# Designing a minibinder for a 2Fe-2S ferredoxin-type protein

The target is a 2Fe-2S ferredoxin-type domain-containing protein from Pseudomonadota.

Target sequence: MTTITTDEGKFNLPEHSNLLETLEKLGYAVEYQCRNGYCGSCRIKLLSGCVSYAQLPMAFLQPDEILPCCCQAQTDLHIKCRFRQPEN

Starting binder: SNPMAQQLRNYAVGPVVVTRKQLLQVLDYIDERADSLSNEDLREILEGLVALAKANGIDARAVEREYRGEVPPREARRLLRVMREAIEAQ

Structure prediction before any mutation:
Amino acid sequence: MTTITTDEGKFNLPEHSNLLETLEKLGYAVEYQCRNGYCGSCRIKLLSGCVSYAQLPMAFLQPDEILPCCCQAQTDLHIKCRFRQPEN
Amino acid sequence: SNPMAQQLRNYAVGPVVVTRKQLLQVLDYIDERADSLSNEDLREILEGLVALAKANGIDARAVEREYRGEVPPREARRLLRVMREAIEAQ
């Protein structure tokens, strides 16, 4: 169990839960195309904490970016992520 | 510069935990694609690999000294084997 801090607040991520899917279910603005780390479209900025991957993504990432679609939190995380806003 | 090379450099300094097993997987990833990469791209990729290996405590001097010129796929694969030996020797 890890605590995820975002621009909107905090939530607990159960061990082995997918971070991208959890963010999506909670209403965060997230992007993705492939969900396997090769395209990099789900990338978000990590402000603090560490992650690991079962297989290292080889898509280009800035040093402070992670792929929530396939990462595993190794510590509590602080990510730059906001709720989806209504269009209009 | 080559996106794969930059990605390897970013792993060397970033918040991603990289294991020795994953370093070996990176070698396989490069090997599978070596024929599709230019000699200059392969040189940049080997530079990034050396940076990542050093960040993980691997003695990469044997590889680092040998990629100063052009690095065609055959030479890149030889250097990947040298790097594998360094990783496994710890």
């Amino acid at each position: 169990m890890t605590t995820i801090t975002t621009d909107e607040g905090k939530f607990n991520l159960p061990e082995h839960s997918n971070l991208l899917e959890t963010l999506e279910k909670l209403g965060y603005a997230v992007e993705y195309q492939c969900r396997n780390g090769y395209c990099g479209s789900c990338r978000i900025k990590l402000l603090s904490g560490c992650v690991s991957y079962a297989q290292l993504p080889m898509a280009f990432l800035q040093p402070d970016e992670i792929l929530p679609c396939c990462c595993q939190a190794q510590t509590d995380l602080h990510i730059k992520c906001r709720f989806r806003q209504p269009e209009n | 510069s080559n996106p794969m090379a930059q990605q390897l450099r970013n792993y060397a300094v970033g918040p991603v935990v990289v294991t020795r097993k994953q370093l070996l997987q990176v070698l396989d990833y490069i090997d599978e694609r070596a024929d599709s990469l230019s000699n200059e791209d392969l040189r940049e990729i080997l530079e990034g690999l050396v940076a990542l290996a050093k960040a993980n405590g691997i003695d990469a001097r044997a590889v680092e000294r040998e990629y100063r010129g052009e690095v065609p796929p055959r030479e890149a694969r030889r250097l990947l084997r040298v790097m594998r030996e360094a990783i496994e020797a710890q």

All structures and binding outcomes here are computed predictions, not laboratory measurements.

1. What happens on changing glutamine 7 to tryptophan and valine 13 to glycine in the binder's first helix? The starting design has no reliable placement on the target, so neither residue has assignable contacts. Predicted affinity is lower, and the start remains the running best. This candidate cannot be placed either, so contacts offer no explanation.

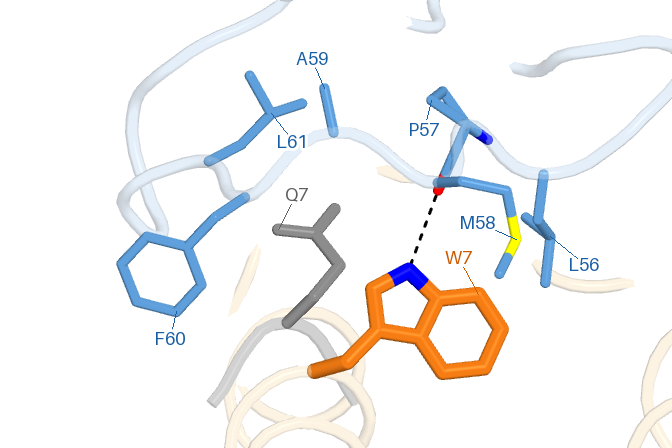
Glutamine 7 to tryptophan near target residues Leu56 to Leu61, with the old side chain gray, the new one orange and the target blue. Here and below, any dashes link polar atoms that lie close in one sampled model; a bond that most other predictions lack is treated as absent in the text.

2. How does the binder respond to changing methionine 4 to isoleucine, another first-helix position without defined contacts? Predicted affinity rises sharply, making this the running best. The binder now has a credible placement, with Ile4 grazing the target's Met58. So slight a contact hardly explains the gain.

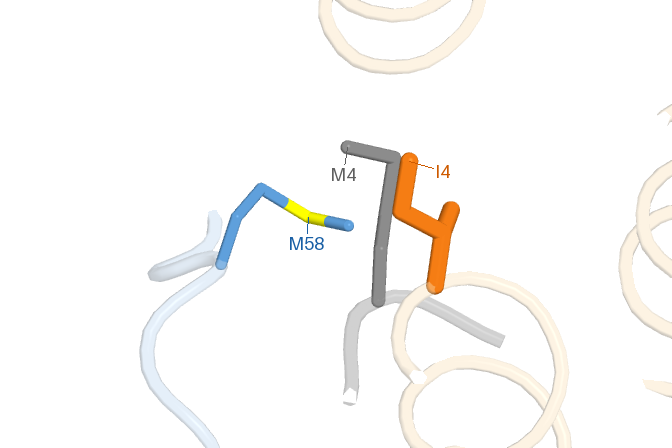
Methionine 4 to isoleucine beside the target's Met58.

3. Does reversing a loop charge matter, by changing glutamate 70 to lysine? Glu70 makes no lasting contact with the target. Predicted affinity is essentially unchanged, and the change is not kept. Lys70 also stays clear of the target, which probably makes its charge unimportant.

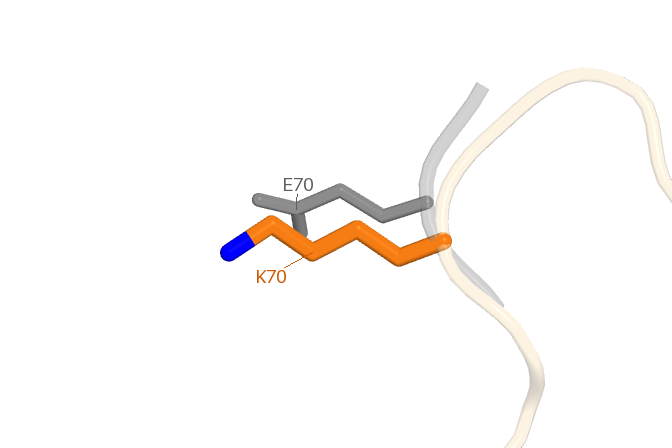
Glutamate 70 to lysine, with no target residue near enough to draw.

4. What about glutamine 7 to glutamate with asparagine 39 to aspartate? Gln7 rests against the target's Phe60 and hydrogen-bonds to its Leu61 backbone, while Asn39, in the third helix, has no stable target contact. The pair is expected to enhance affinity, and both are carried forward. Glu7 lies against the target's Met58 and Phe60 and bonds to the backbone of Ala59, Phe60 and Leu61. A carboxylate suits a run of backbone NH groups, a plausible reason, although neither change is tested alone.

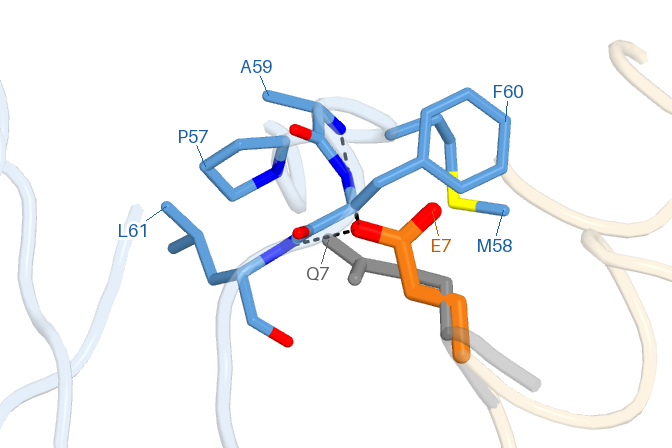
Glutamine 7 to glutamate beside target residues Pro57 to Leu61.

5. What follows from valine 17 to methionine and glutamine 22 to arginine? Val17, in a loop, pairs backbone to backbone with the target's Val51. Gln22, in the second helix, hydrogen-bonds to the target backbone at Tyr53 and Ala54 and touches Leu56. Predicted affinity falls steeply, and the candidate is dropped. It has no dependable placement; arginine may be too long for this site, though methionine could also be responsible.

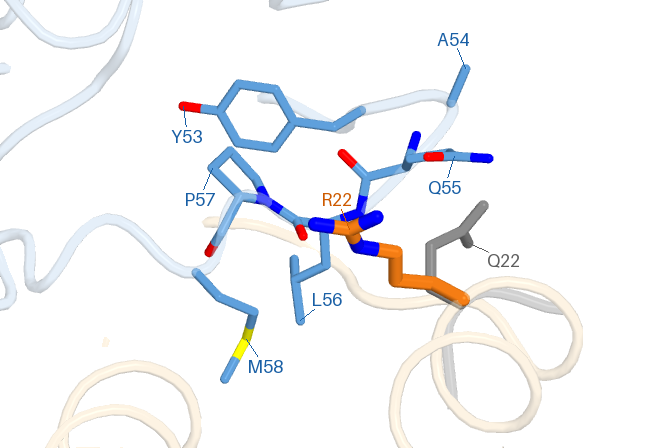
Glutamine 22 to arginine, overlaid on the earlier design's pose, near target residues Tyr53 to Met58.

6. How do tyrosine 11 to phenylalanine and proline 15 to valine fare? First-helix Tyr11 sits against the target's Leu56 and Pro57 and hydrogen-bonds to the Pro57 backbone. Loop residue Pro15 touches the target's Leu46 and pairs with its Val51 backbone. Predicted affinity is much lower, so neither is kept. Val15 preserves proline's contacts and Phe11 still packs, but the bond to Pro57 disappears, as does the binder's Gln22 bond to target Ala54. The missing hydroxyl or a looser loop could be the cause.

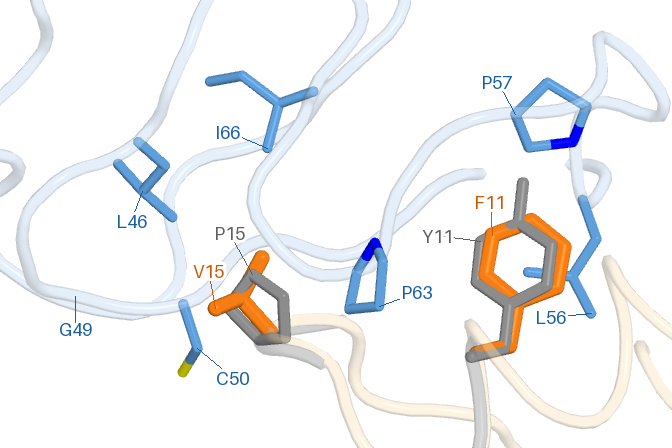
Proline 15 to valine and tyrosine 11 to phenylalanine, with the target's Leu46, Leu56 and Pro57.

7. What comes of tyrosine 11 to methionine with valine 26 to isoleucine? Tyr11 and second-helix Val26 both touch the target's Leu56, and Tyr11 also bonds to its Pro57. These changes are expected to reduce affinity greatly and are discarded. No clear binding arrangement emerges. Methionine lacks tyrosine's ring and hydroxyl, which may matter, but isoleucine's share is unknown.

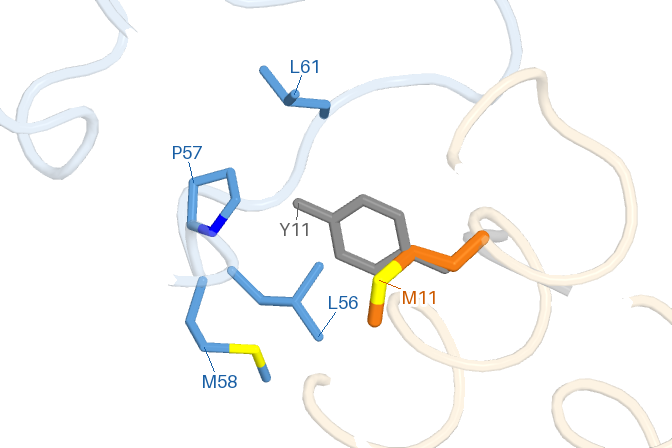
Tyrosine 11 to methionine near the target's Leu56, Pro57, Met58 and Leu61.

8. What does changing glycine 14 to tryptophan do? Gly14, in the loop after the first helix, just brushes the target's Pro63. Predicted affinity falls a long way, and glycine stays. The binder's position becomes uncertain, perhaps because this turn needs glycine's small size or unusual backbone angles.

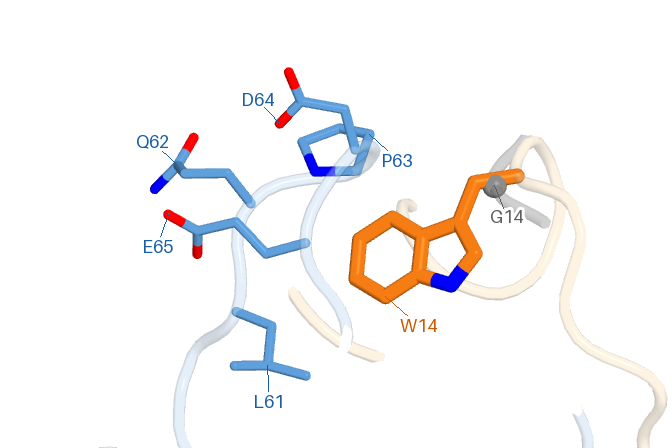
Glycine 14 to tryptophan beside target residues Leu61 to Glu65.

9. Where do glutamate 7 to glutamine and glutamine 25 to asparagine lead? Glu7 bonds to the target backbone from Ala59 to Leu61, while second-helix Gln25 touches the target's Gln55 and bonds to its Leu56 backbone. Predicted affinity is lower, and the running best stands. Gln7 loses the Ala59 bond, and Asn25 only skims the target's Ala54 and Gln55. The binder's Pro3 also leaves target Phe60, and its Gln22 loses the Ala54 bond. Lost charge and shorter reach may both contribute.

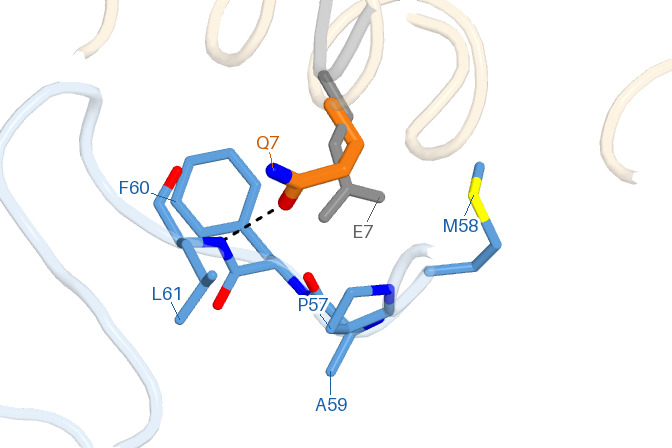
Glutamate 7 to glutamine beside target residues Pro57 to Leu61.

10. What is the effect of valine 18 to leucine with tyrosine 29 to alanine? Loop residue Val18 lies against the target's Leu56, and second-helix Tyr29 against its Met58. Predicted affinity is far lower, so both are left behind. The candidate has no trustworthy placement. Alanine may leave Met58 uncovered, or leucine may crowd Leu56.

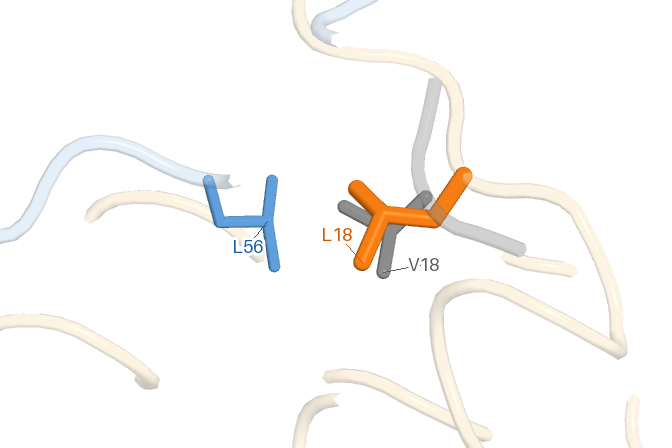
Valine 18 to leucine beside the target's Leu56.

11. How does tyrosine 29 to arginine fare alone? The tyrosine rests on the target's Met58. The change is expected to reduce affinity substantially and is not adopted. Arg29 still reaches Met58, but the binder's Gln22 loses its contacts with target Ala54 and Leu56, and its Gln25 no longer packs against target Gln55. An aromatic ring on methionine probably seats this helix better than a flexible, charged chain.

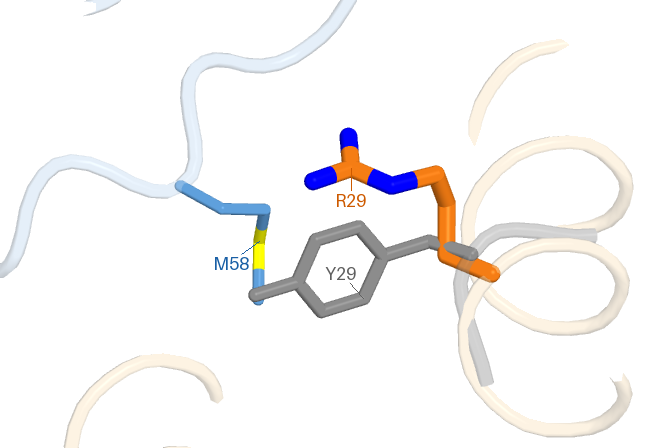
Tyrosine 29 to arginine beside the target's Met58.

12. What about asparagine 10 to glutamate with tyrosine 11 to tryptophan? First-helix Asn10 bonds to the target's Leu61 backbone and touches its Pro63, while Tyr11 holds the target's Leu56 and Pro57. Predicted affinity falls heavily, and the candidate is set aside. With no reliable complex, the reason is a guess: glutamate cannot donate a hydrogen bond as asparagine can, and tryptophan lacks tyrosine's hydroxyl.

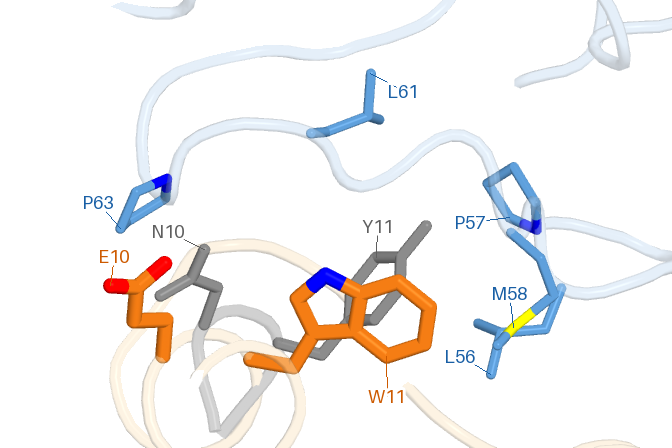
Tyrosine 11 to tryptophan and asparagine 10 to glutamate, with the target's Leu56, Pro57, Leu61 and Pro63.

13. What results from asparagine 10 to phenylalanine and proline 15 to threonine? Asn10 engages the target's Leu61 and Pro63, and Pro15 its Leu46 and Val51. Predicted affinity is much lower, and neither change is retained. Phe10 meets the target's Gln62 and Pro63 but loses the Leu61 bond; Thr15 keeps proline's contacts and adds a bond to the Pro63 backbone. The binder's Val13 and Gln22 lose contacts too, suggesting that the new interactions disturb the wider fit.

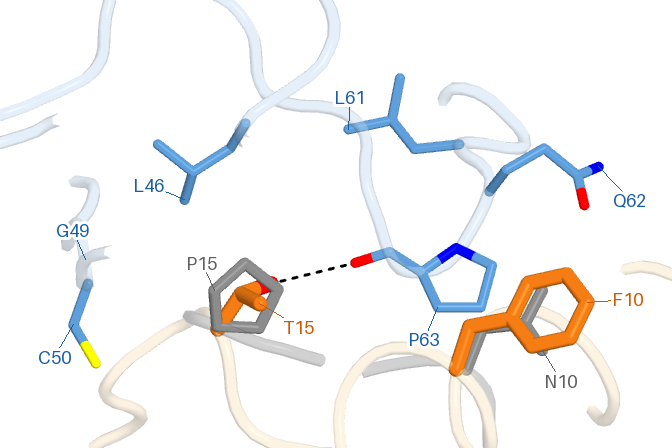
Proline 15 to threonine and asparagine 10 to phenylalanine, with the target's Leu46, Leu61, Gln62 and Pro63.

14. What happens on shortening glutamine 22 to asparagine? Gln22 bonds to the target backbone at Tyr53 and Ala54 and leans on Leu56. Predicted affinity is far higher, and this candidate becomes the running best. Asn22 makes the same contacts, so they alone do not explain the gain. A shorter amide may form those bonds with less strain or less loss of freedom.

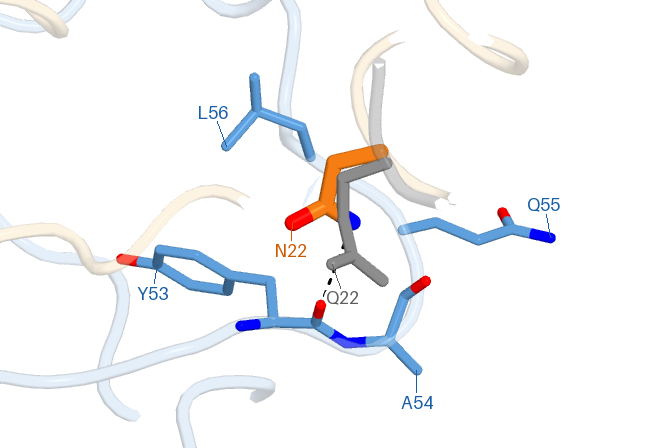
Glutamine 22 to asparagine beside target residues Tyr53 to Leu56.

15. How does the third helix respond to changing leucine 52 to lysine? The binder's Leu52 makes only glancing contact with the target's Leu56. Predicted affinity falls sharply, so leucine stays. The binder no longer settles convincingly on the target, possibly because a charge disrupts nonpolar packing between its own helices or near Leu56.

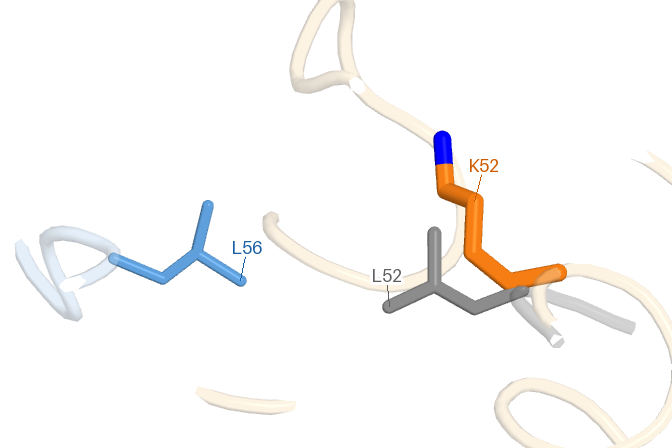
Leucine 52 to lysine, overlaid on the earlier design's pose, near the target's Leu56.

16. Does changing valine 26 to leucine make a difference? Val26 sits against the target's Leu56. Predicted affinity holds about level, and valine is retained. Leu26 touches the target's Met58 as well as Leu56, so there seems to be room for a larger nonpolar group, without evident benefit.

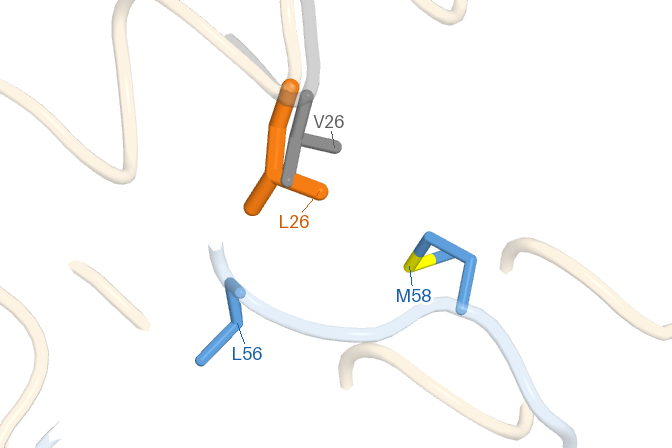
Valine 26 to leucine beside the target's Leu56 and Met58.

17. What do tyrosine 11 to tryptophan and glycine 14 to tryptophan do together? Tyr11 touches the target's Leu56 and Pro57 and bonds to the latter's backbone; Gly14 grazes its Pro63. The pair is expected to reduce affinity severely and is not kept. Trp11 contacts the target's Tyr53, Leu56 and Pro57, and Trp14 its Leu61 to Pro63. However, the Pro57 bond is gone and the binder's Val13 leaves Pro63, losses that added bulk apparently cannot offset.

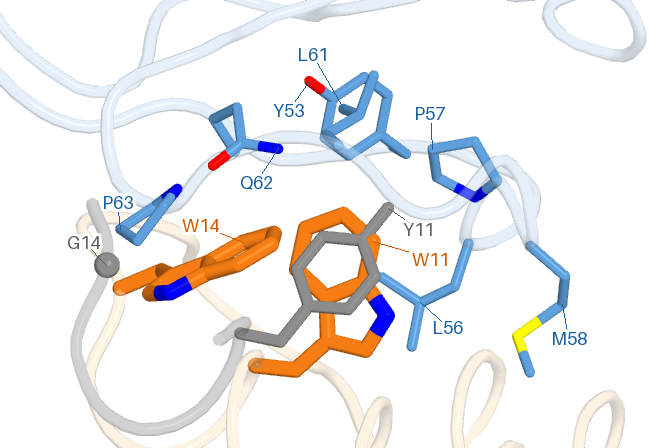
Tyrosine 11 and glycine 14 each to tryptophan, with the target's Tyr53, Leu56, Pro57 and Leu61 to Pro63.

The best design overall combines methionine 4 to isoleucine, glutamine 7 to glutamate, glutamine 22 to asparagine and asparagine 39 to aspartate. Its predicted affinity is far higher than the start's, and its interface is modelled with confidence.

Final binder: SNPIAQELRNYAVGPVVVTRKNLLQVLDYIDERADSLSDEDLREILEGLVALAKANGIDARAVEREYRGEVPPREARRLLRVMREAIEAQ

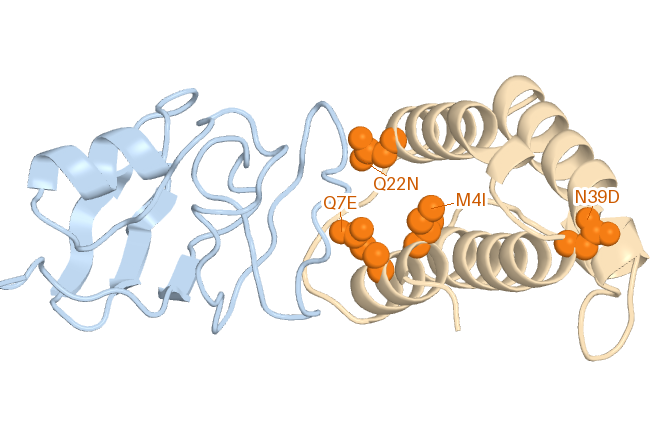
The final complex, with the target pale blue, the binder pale orange and side chains that differ from the start as orange spheres.

The predictions favor a binder that hydrogen-bonds to the target's loop backbone. On the binder, that means a carboxylate at position 7 for target Ala59 to Leu61, asparagine at 10 for Leu61, tyrosine at 11 for Pro57, a short amide at 22 for Tyr53 and Ala54, and glutamine at 25 for Leu56. The binder's Pro15 and Val17 add backbone pairing with target Val51.

They also favor nonpolar cover, with binder Val18 and valine or leucine at 26 on the target's Leu56, and binder Tyr29 and Ile4 by its Met58. They disfavor tryptophan at binder position 14, arginine at 29 and lysine at 52. Trading hydrogen bonds for bulk at 10 or 11 also looks costly, although the preferences there, as at 7, 15, 17, 18 and 25, rest on paired changes.